Mutations in an antibody Fv against a Paenibacillus DUF2508 family protein

The Fv covered a largely helical surface of a DUF2508 family protein from Paenibacillus. VH lay over a short loop and its flanking helices, while VL spread across aromatic and aliphatic side chains interspersed with glutamates and lysines. Nothing was measured: all structures and effects on binding were computed.

Target sequence: MKRLWHGAKKWGQWWNRKERERQEAIELDRLLLVQEIQKAHKEWVTAQLRFEYVMEKEQIDYAVFALEAAEKRFEMLLKQAKGMQITQAEVCAGRSMEGSS

Starting Fv: VH: EVQLLESGGGLVQPGGSLRLSCAASGFTFSTYTMSWVRQAPGKGLEWVSSINWNSVIIYYADSVKGRFTISRDNSKNTLYLQMNSLRAEDTAVYYCARFTARLDFSPDDKAVWGQGTTVTVSS VL: QAVLTQPASLSASPGASASLTCTLRSGISVLVKVIYWYQQKPGSPPQYLLRYQFDAYKQQGSGVPSRFSGSKDASANAGILLISGLQSEDEADYYCMIHHRLIFVFGGGTKLTVL

Structure prediction before any mutation:
Amino acid sequence: MKRLWHGAKKWGQWWNRKERERQEAIELDRLLLVQEIQKAHKEWVTAQLRFEYVMEKEQIDYAVFALEAAEKRFEMLLKQAKGMQITQAEVCAGRSMEGSS
Amino acid sequence: EVQLLESGGGLVQPGGSLRLSCAASGFTFSTYTMSWVRQAPGKGLEWVSSINWNSVIIYYADSVKGRFTISRDNSKNTLYLQMNSLRAEDTAVYYCARFTARLDFSPDDKAVWGQGTTVTVSS
Amino acid sequence: QAVLTQPASLSASPGASASLTCTLRSGISVLVKVIYWYQQKPGSPPQYLLRYQFDAYKQQGSGVPSRFSGSKDASANAGILLISGLQSEDEADYYCMIHHRLIFVFGGGTKLTVL
């Protein structure tokens, strides 16, 4: 019993550090999701442009499925963002960095 | 100035045929997807068909599939709609439209509508 | 169930704001869709107003006043056309449209009356 007072103080410091680490992991997950959404939007735009350059009827089905897959992935990531209460402003914030891609 | 001018509407009996034309001017017609949209008297807008710039991608509303054929002649800047086996429910004003595609928010790539041509299918 | 649902009519006073909704069918998420808006006055063809996907990916039609704007209500699965500072000439039918499964789909239209 005589060391419980020191163990409790050490435990409180450990718990505060663990809570801070948990918050940092949450913020990283949000940032990574925003980056994936921005990438998925670019891929969706690219798939639409590629669809406009289809030259043969036999290529239509592949181009359609590729476009629908890009759209579905973009939708899925946006639903994840909504579940994490990530705002449209947060999703759009990285667009000022688009000049390098 | 971008203009779309429809023609070829008229009165026709059920089972009959009509060919609609849409003359385009003021833009590079050969690079745009073109569409037909119709509006029955007192009703809303209904998309009928679309055709892309090279005529490779063509789609129809289920209500007109097998009866209507969309086509274009890029050398004449003209869009066509061949309507066969016409029914009373095809009675409408038919609009030619240049929709902005799912692509590109360029300032010059905006939707444009013609004035419409009237098709009446009646005994 | 219709793909796009719009209320048949809406009334608002001059100078007020009107919020016109375009609700997508269950199974089609508004989040990814580009919502197109058209105005039609009696005896005239429709005219393009604007399109909206989100704030960084939108377009205003030529000559369309800035008091017309697009947005979305994700909880209602709906696109929204906001008309602020209503004027008598805003009295018209308003249609939403989406591109879905390679076809275009219109809503049934809303008749806006400015009292």

Numbering is sequential along each chain. Binder residues carry a VH or VL label, and unlabelled residues belong to the target. The starting Fv served as the first lead.

1. VH W53I+A101R replaced a CDR-H2 tryptophan that rested on M55 and a CDR-H3 alanine that grazed E52. The variant was a poorer predicted binder than the start. The isoleucine lay against Y53 instead, the arginine found no lasting partner, and VL lost contacts with H41 and C92. Removing the broad ring from the methionine may have hurt, although neither mutation was tested alone.

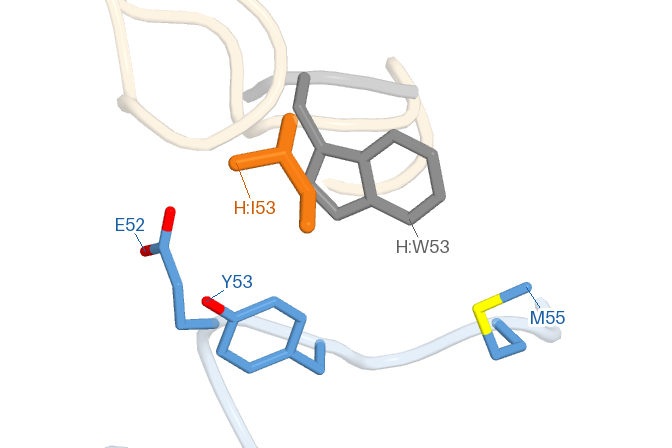
VH W53I beside E52, Y53 and M55, with the old side chain gray, the new one orange and target residues blue. Here and below, any dashes link polar atoms that lie close in one sampled model; a bond that most other predictions lack is treated as absent in the text.

2. VH I57L+K110Q changed a CDR-H2 isoleucine lying against F51 and I60, and a CDR-H3 lysine with no persistent target contact. This pair came out ahead in the prediction and became the current lead. The leucine kept both partners and added E52 and V54, while the glutamine stayed off the target. Branching farther from the backbone might suit this patch, but the lost positive charge could also have mattered.

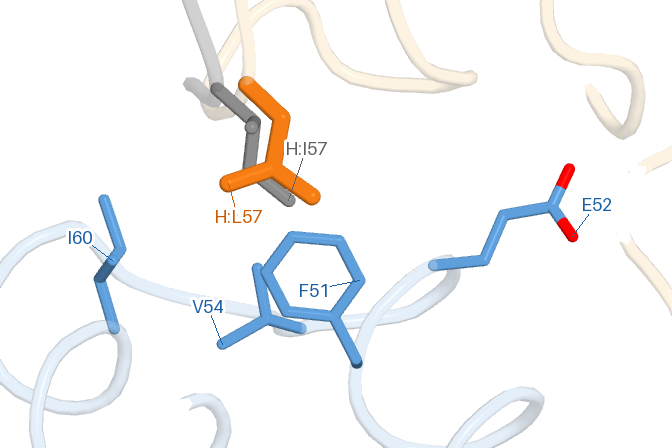
VH I57L with target residues F51, E52, V54 and I60.

3. In CDR-L3, VL H100T+L102Y replaced a histidine hydrogen-bonded to E68 and a leucine touching F51 and E52. Predicted binding hardly moved, and the current lead stood. The threonine let go of E68, whereas the tyrosine held F51 and donated or accepted a hydrogen bond at Q48. Other hydrogen bonds came and went, so gains and losses may have cancelled.

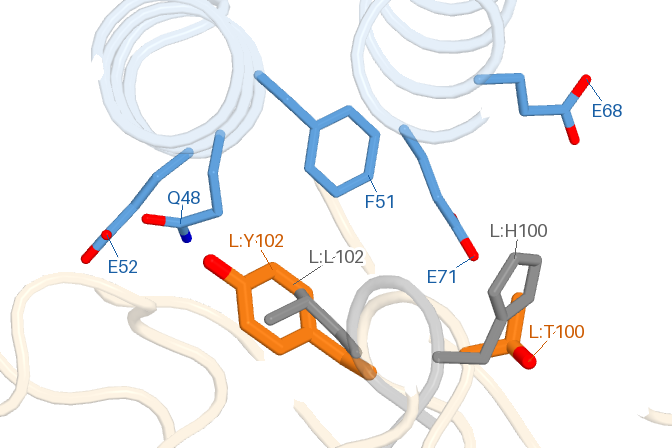
VL H100T+L102Y with Q48, F51, E52, E68 and E71.

4. VL Q53L+H100R altered a CDR-L2 glutamine hydrogen-bonded to H41, along with the histidine bonded to E68. The result was a better predicted binder, and both mutations were carried forward. The leucine settled against W44, the arginine formed a salt bridge with E68, and the VH L103 backbone picked up a hydrogen bond to H41. An aliphatic group on an indole and a cation beside a carboxylate were both plausible gains, though their shares could not be separated.

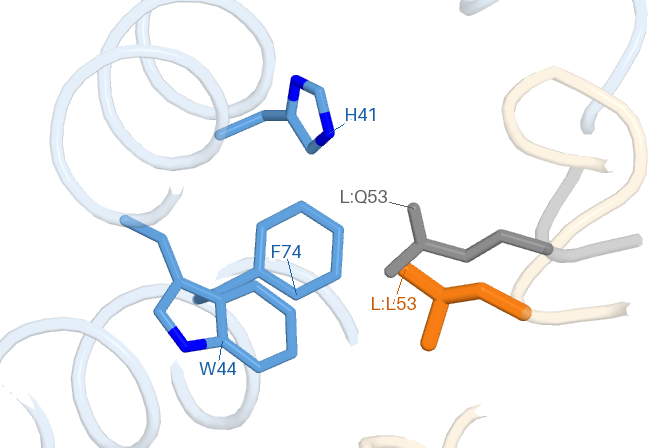
VL Q53L with target residues H41, W44 and F74.

5. VL L31Y put an aromatic ring where a CDR-L1 leucine had leaned on K79. It finished level with the current lead in the prediction and was not kept. The tyrosine touched both L78 and K79 and hydrogen-bonded to K82. A bond to a flexible lysine may have offered little over the water it displaced.

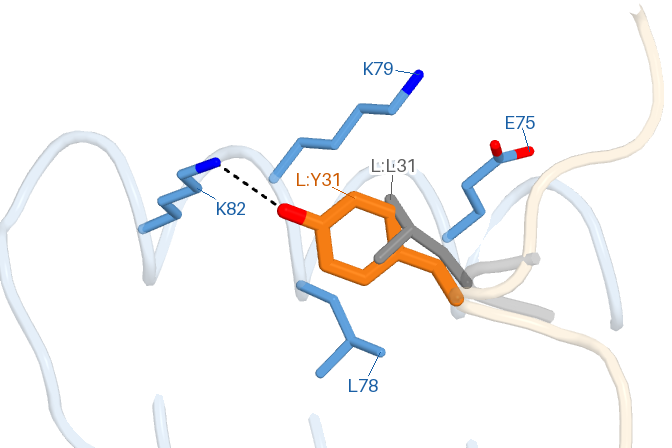
VL L31Y beside E75, L78, K79 and K82.

6. VH Y59A+F105E removed two rings, a CDR-H2 tyrosine resting on F51 and a CDR-H3 phenylalanine without a regular target partner. The variant came out behind in the prediction. Neither new residue engaged the target, and VL contacts rearranged, with the backbone hydrogen bond to Q88 among the losses. Uncovering F51 or disturbing the shape of CDR-H3 could each have been responsible.

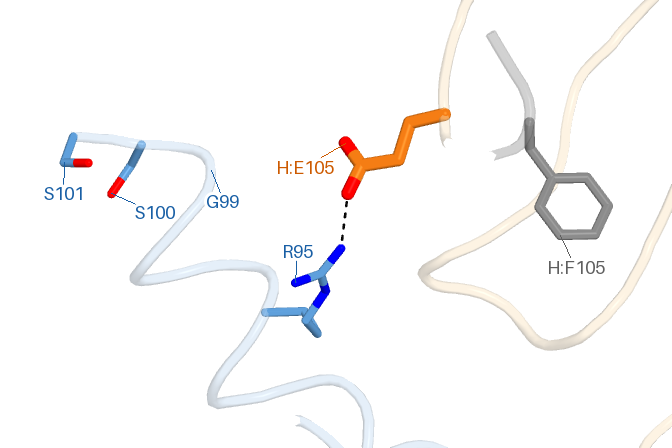
VH F105E with target residues R95, G99, S100 and S101.

7. VH L57V shortened the leucine that contacted F51, E52, V54 and I60. The prediction was essentially unchanged, so leucine stayed. Valine reached only F51 and I60, just as isoleucine had. The extra contacts of leucine therefore seemed dispensable, and were a doubtful explanation for the gain in variant 2.

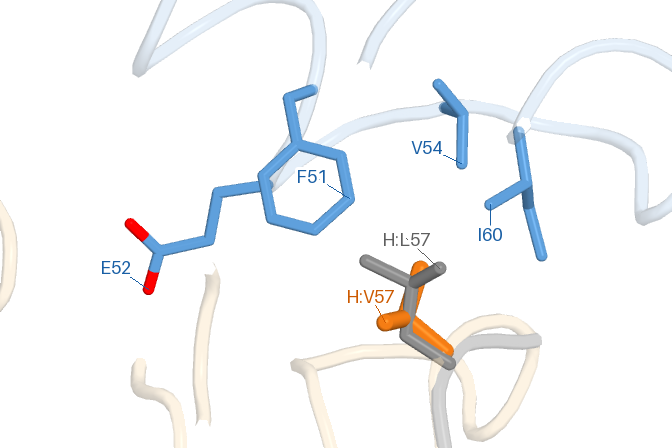
VH L57V beside F51, E52, V54 and I60.

8. VH P107S + VL D55L exchanged a CDR-H3 proline that made no sustained contact and a CDR-L2 aspartate that lay against Q88 and bonded to it through the backbone. Predicted binding matched that of the current lead, which was retained. The leucine preserved both interactions and also reached A89 and C92, while the serine remained unengaged. A backbone bond can survive a change of side chain, which may explain the tolerance.

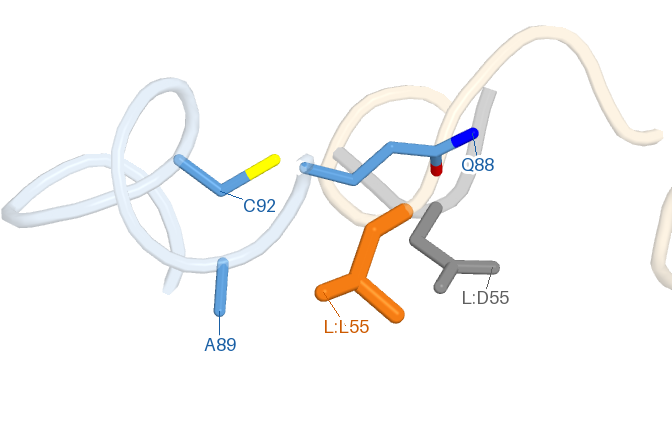
VL D55L with Q88, A89 and C92.

9. VH T31Y enlarged a CDR-H1 threonine whose backbone hydrogen-bonded to Y53. This variant was neither a better nor a poorer predicted binder and was set aside. Tyrosine made the same bond and added nothing, suggesting that the main chain did the work here.

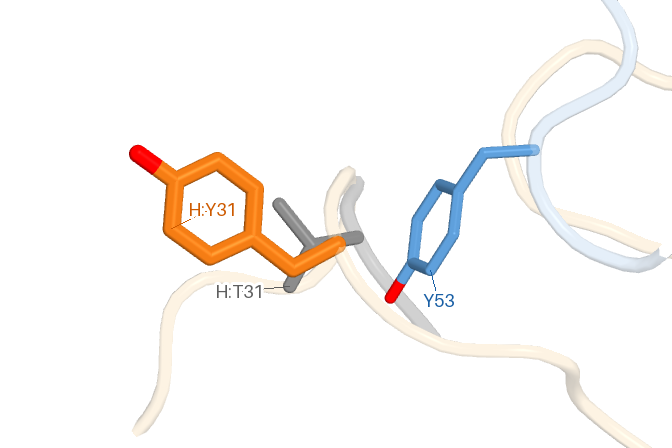
VH T31Y beside target residue Y53.

10. VH D104Q neutralized a CDR-H3 aspartate that only brushed V45. The prediction showed no real difference, and the current lead remained. Glutamine skimmed V45 and G99, while contacts elsewhere were both gained and lost. The position was probably too loosely engaged for its charge to count.

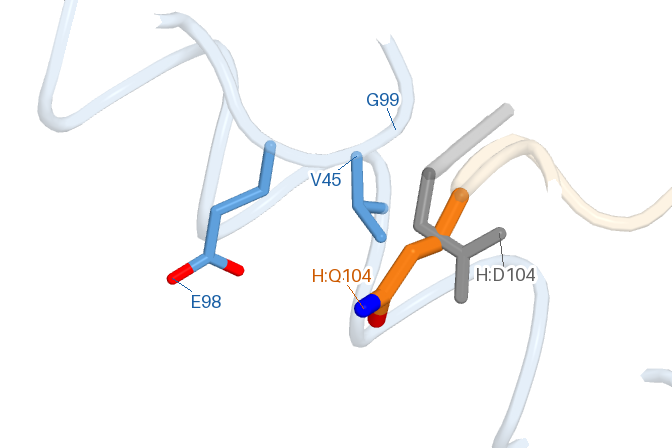
VH D104Q with V45, E98 and G99.

11. VH S106T + VL Y57E changed a CDR-H3 serine lacking a stable contact and a CDR-L2 tyrosine set against H41, F74 and R95. The pair tied with the current lead in predicted binding and was not adopted. Glutamate gave up the ring's packing for a salt bridge with R95, and threonine found no partner. The charge pair, or new VL V32 contacts with W44 and F74, may have compensated.

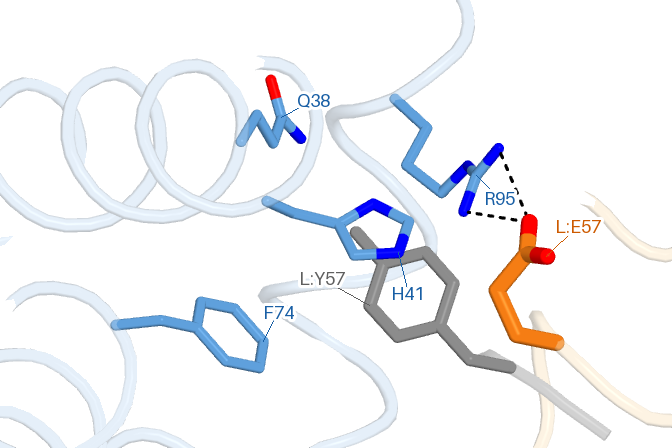
VL Y57E with Q38, H41, F74 and R95.

12. Within CDR-L2, VL Y52W+A56G replaced a tyrosine at the fringe of Q88 and an alanine whose backbone bonded to R95. Predicted binding held steady, and neither mutation was kept. Tryptophan was just as marginal a contact, and glycine preserved the bond, so neither side chain appeared to contribute much.

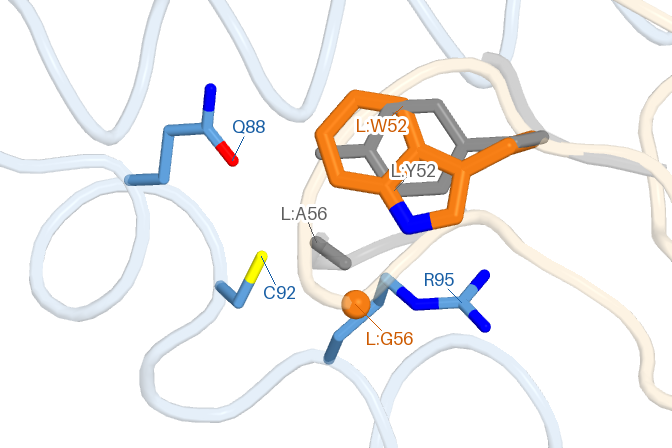
VL Y52W+A56G beside Q88, C92 and R95.

13. VH A101Q + VL F54T replaced an alanine lightly touching Q48 and a CDR-L2 phenylalanine lodged against L78, Q88 and V91. The variant came out about even in the prediction, leaving the current lead in place. Glutamine lay along Q48 and hydrogen-bonded to E52, which also gained a salt bridge from VH R102. Threonine scarcely reached L78 and Q88. Polar gains in VH may have offset lost packing in VL, or the phenyl ring may have been worth little.

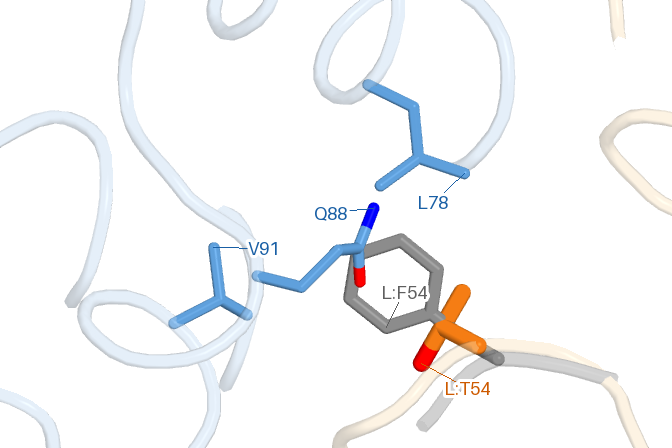
VL F54T with L78, Q88 and V91.

14. VL F54L changed only that phenylalanine, with its contacts to L78, Q88 and V91. It gave a better predicted binder, which became the current lead. Leucine sat against F74 and L78, and VL A56 now met V91. A medium-sized, flexible hydrophobe probably fitted this patch more easily than a rigid ring, while reaching surfaces that threonine could not.

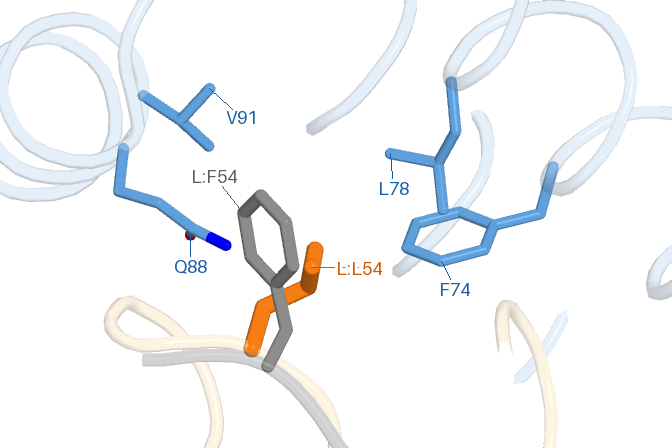
VL F54L with F74, L78, Q88 and V91.

15. VH N52K lengthened and charged a CDR-H2 residue that hydrogen-bonded to the backbone of E52. It came out far behind in the prediction and was dropped. Lysine bonded to the F51 and E52 backbones and lay against E52 and V54. Nearby VH residues gained hydrogen bonds too, but VH T31 lost its bond to Y53, and VH V56 and VH L57 lost some packing. These contacts did not explain so large a fall, which perhaps reflected the cost of confining a long, charged side chain.

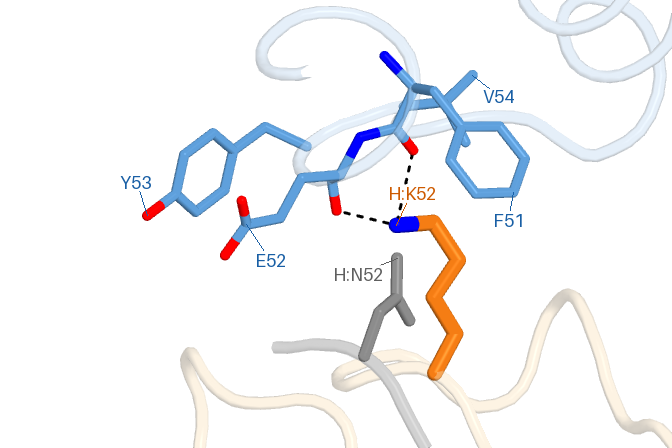
VH N52K beside F51, E52, Y53 and V54.

The best design overall was variant 14, carrying VH I57L+K110Q and VL Q53L+F54L+H100R. It was a far better predicted binder than the start, and its interface was modelled with confidence.

Final Fv: VH: EVQLLESGGGLVQPGGSLRLSCAASGFTFSTYTMSWVRQAPGKGLEWVSSINWNSVLIYYADSVKGRFTISRDNSKNTLYLQMNSLRAEDTAVYYCARFTARLDFSPDDQAVWGQGTTVTVSS VL: QAVLTQPASLSASPGASASLTCTLRSGISVLVKVIYWYQQKPGSPPQYLLRYLLDAYKQQGSGVPSRFSGSKDASANAGILLISGLQSEDEADYYCMIHRRLIFVFGGGTKLTVL

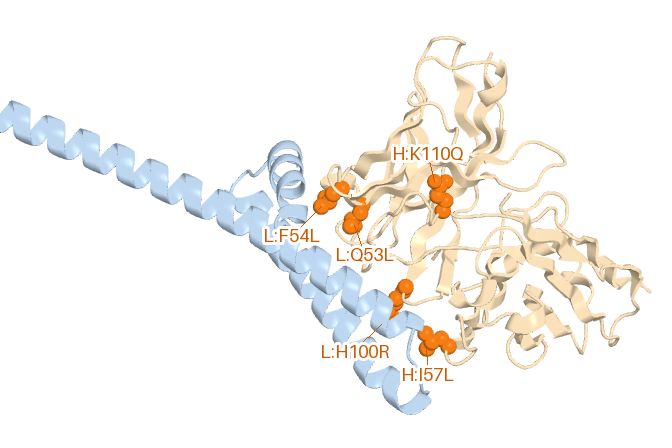
The final complex, with the target pale blue, the binder pale orange and side chains that differ from the start as orange spheres.

The predictions favored medium-sized aliphatic side chains on the patch formed by W44, F74 and L78. VL L53 and VL L54 filled that role, although only the latter was tested alone. Beside E68, the favored design placed positive charge, with salt bridges from VL R100 and VL R101. Around F51 and the target loop, it used a small neutral amide at VH N52, an aromatic ring at VH W53 and an aliphatic residue at VH position 57, where leucine and valine did about equally well. VH L103 covered W44, V45 and Q48, and backbone hydrogen bonds from VH T31, VL D55 and VL A56 survived the side-chain changes tried.

The clearest thing to avoid was lysine at VH position 52, followed by the paired mutations that stripped aromatic rings from VH while adding charge to CDR-H3. Larger side chains at VL positions 31 and 55 made more contacts without a predicted benefit, suggesting that fit on the hydrophobic patch mattered more than the amount of surface touched.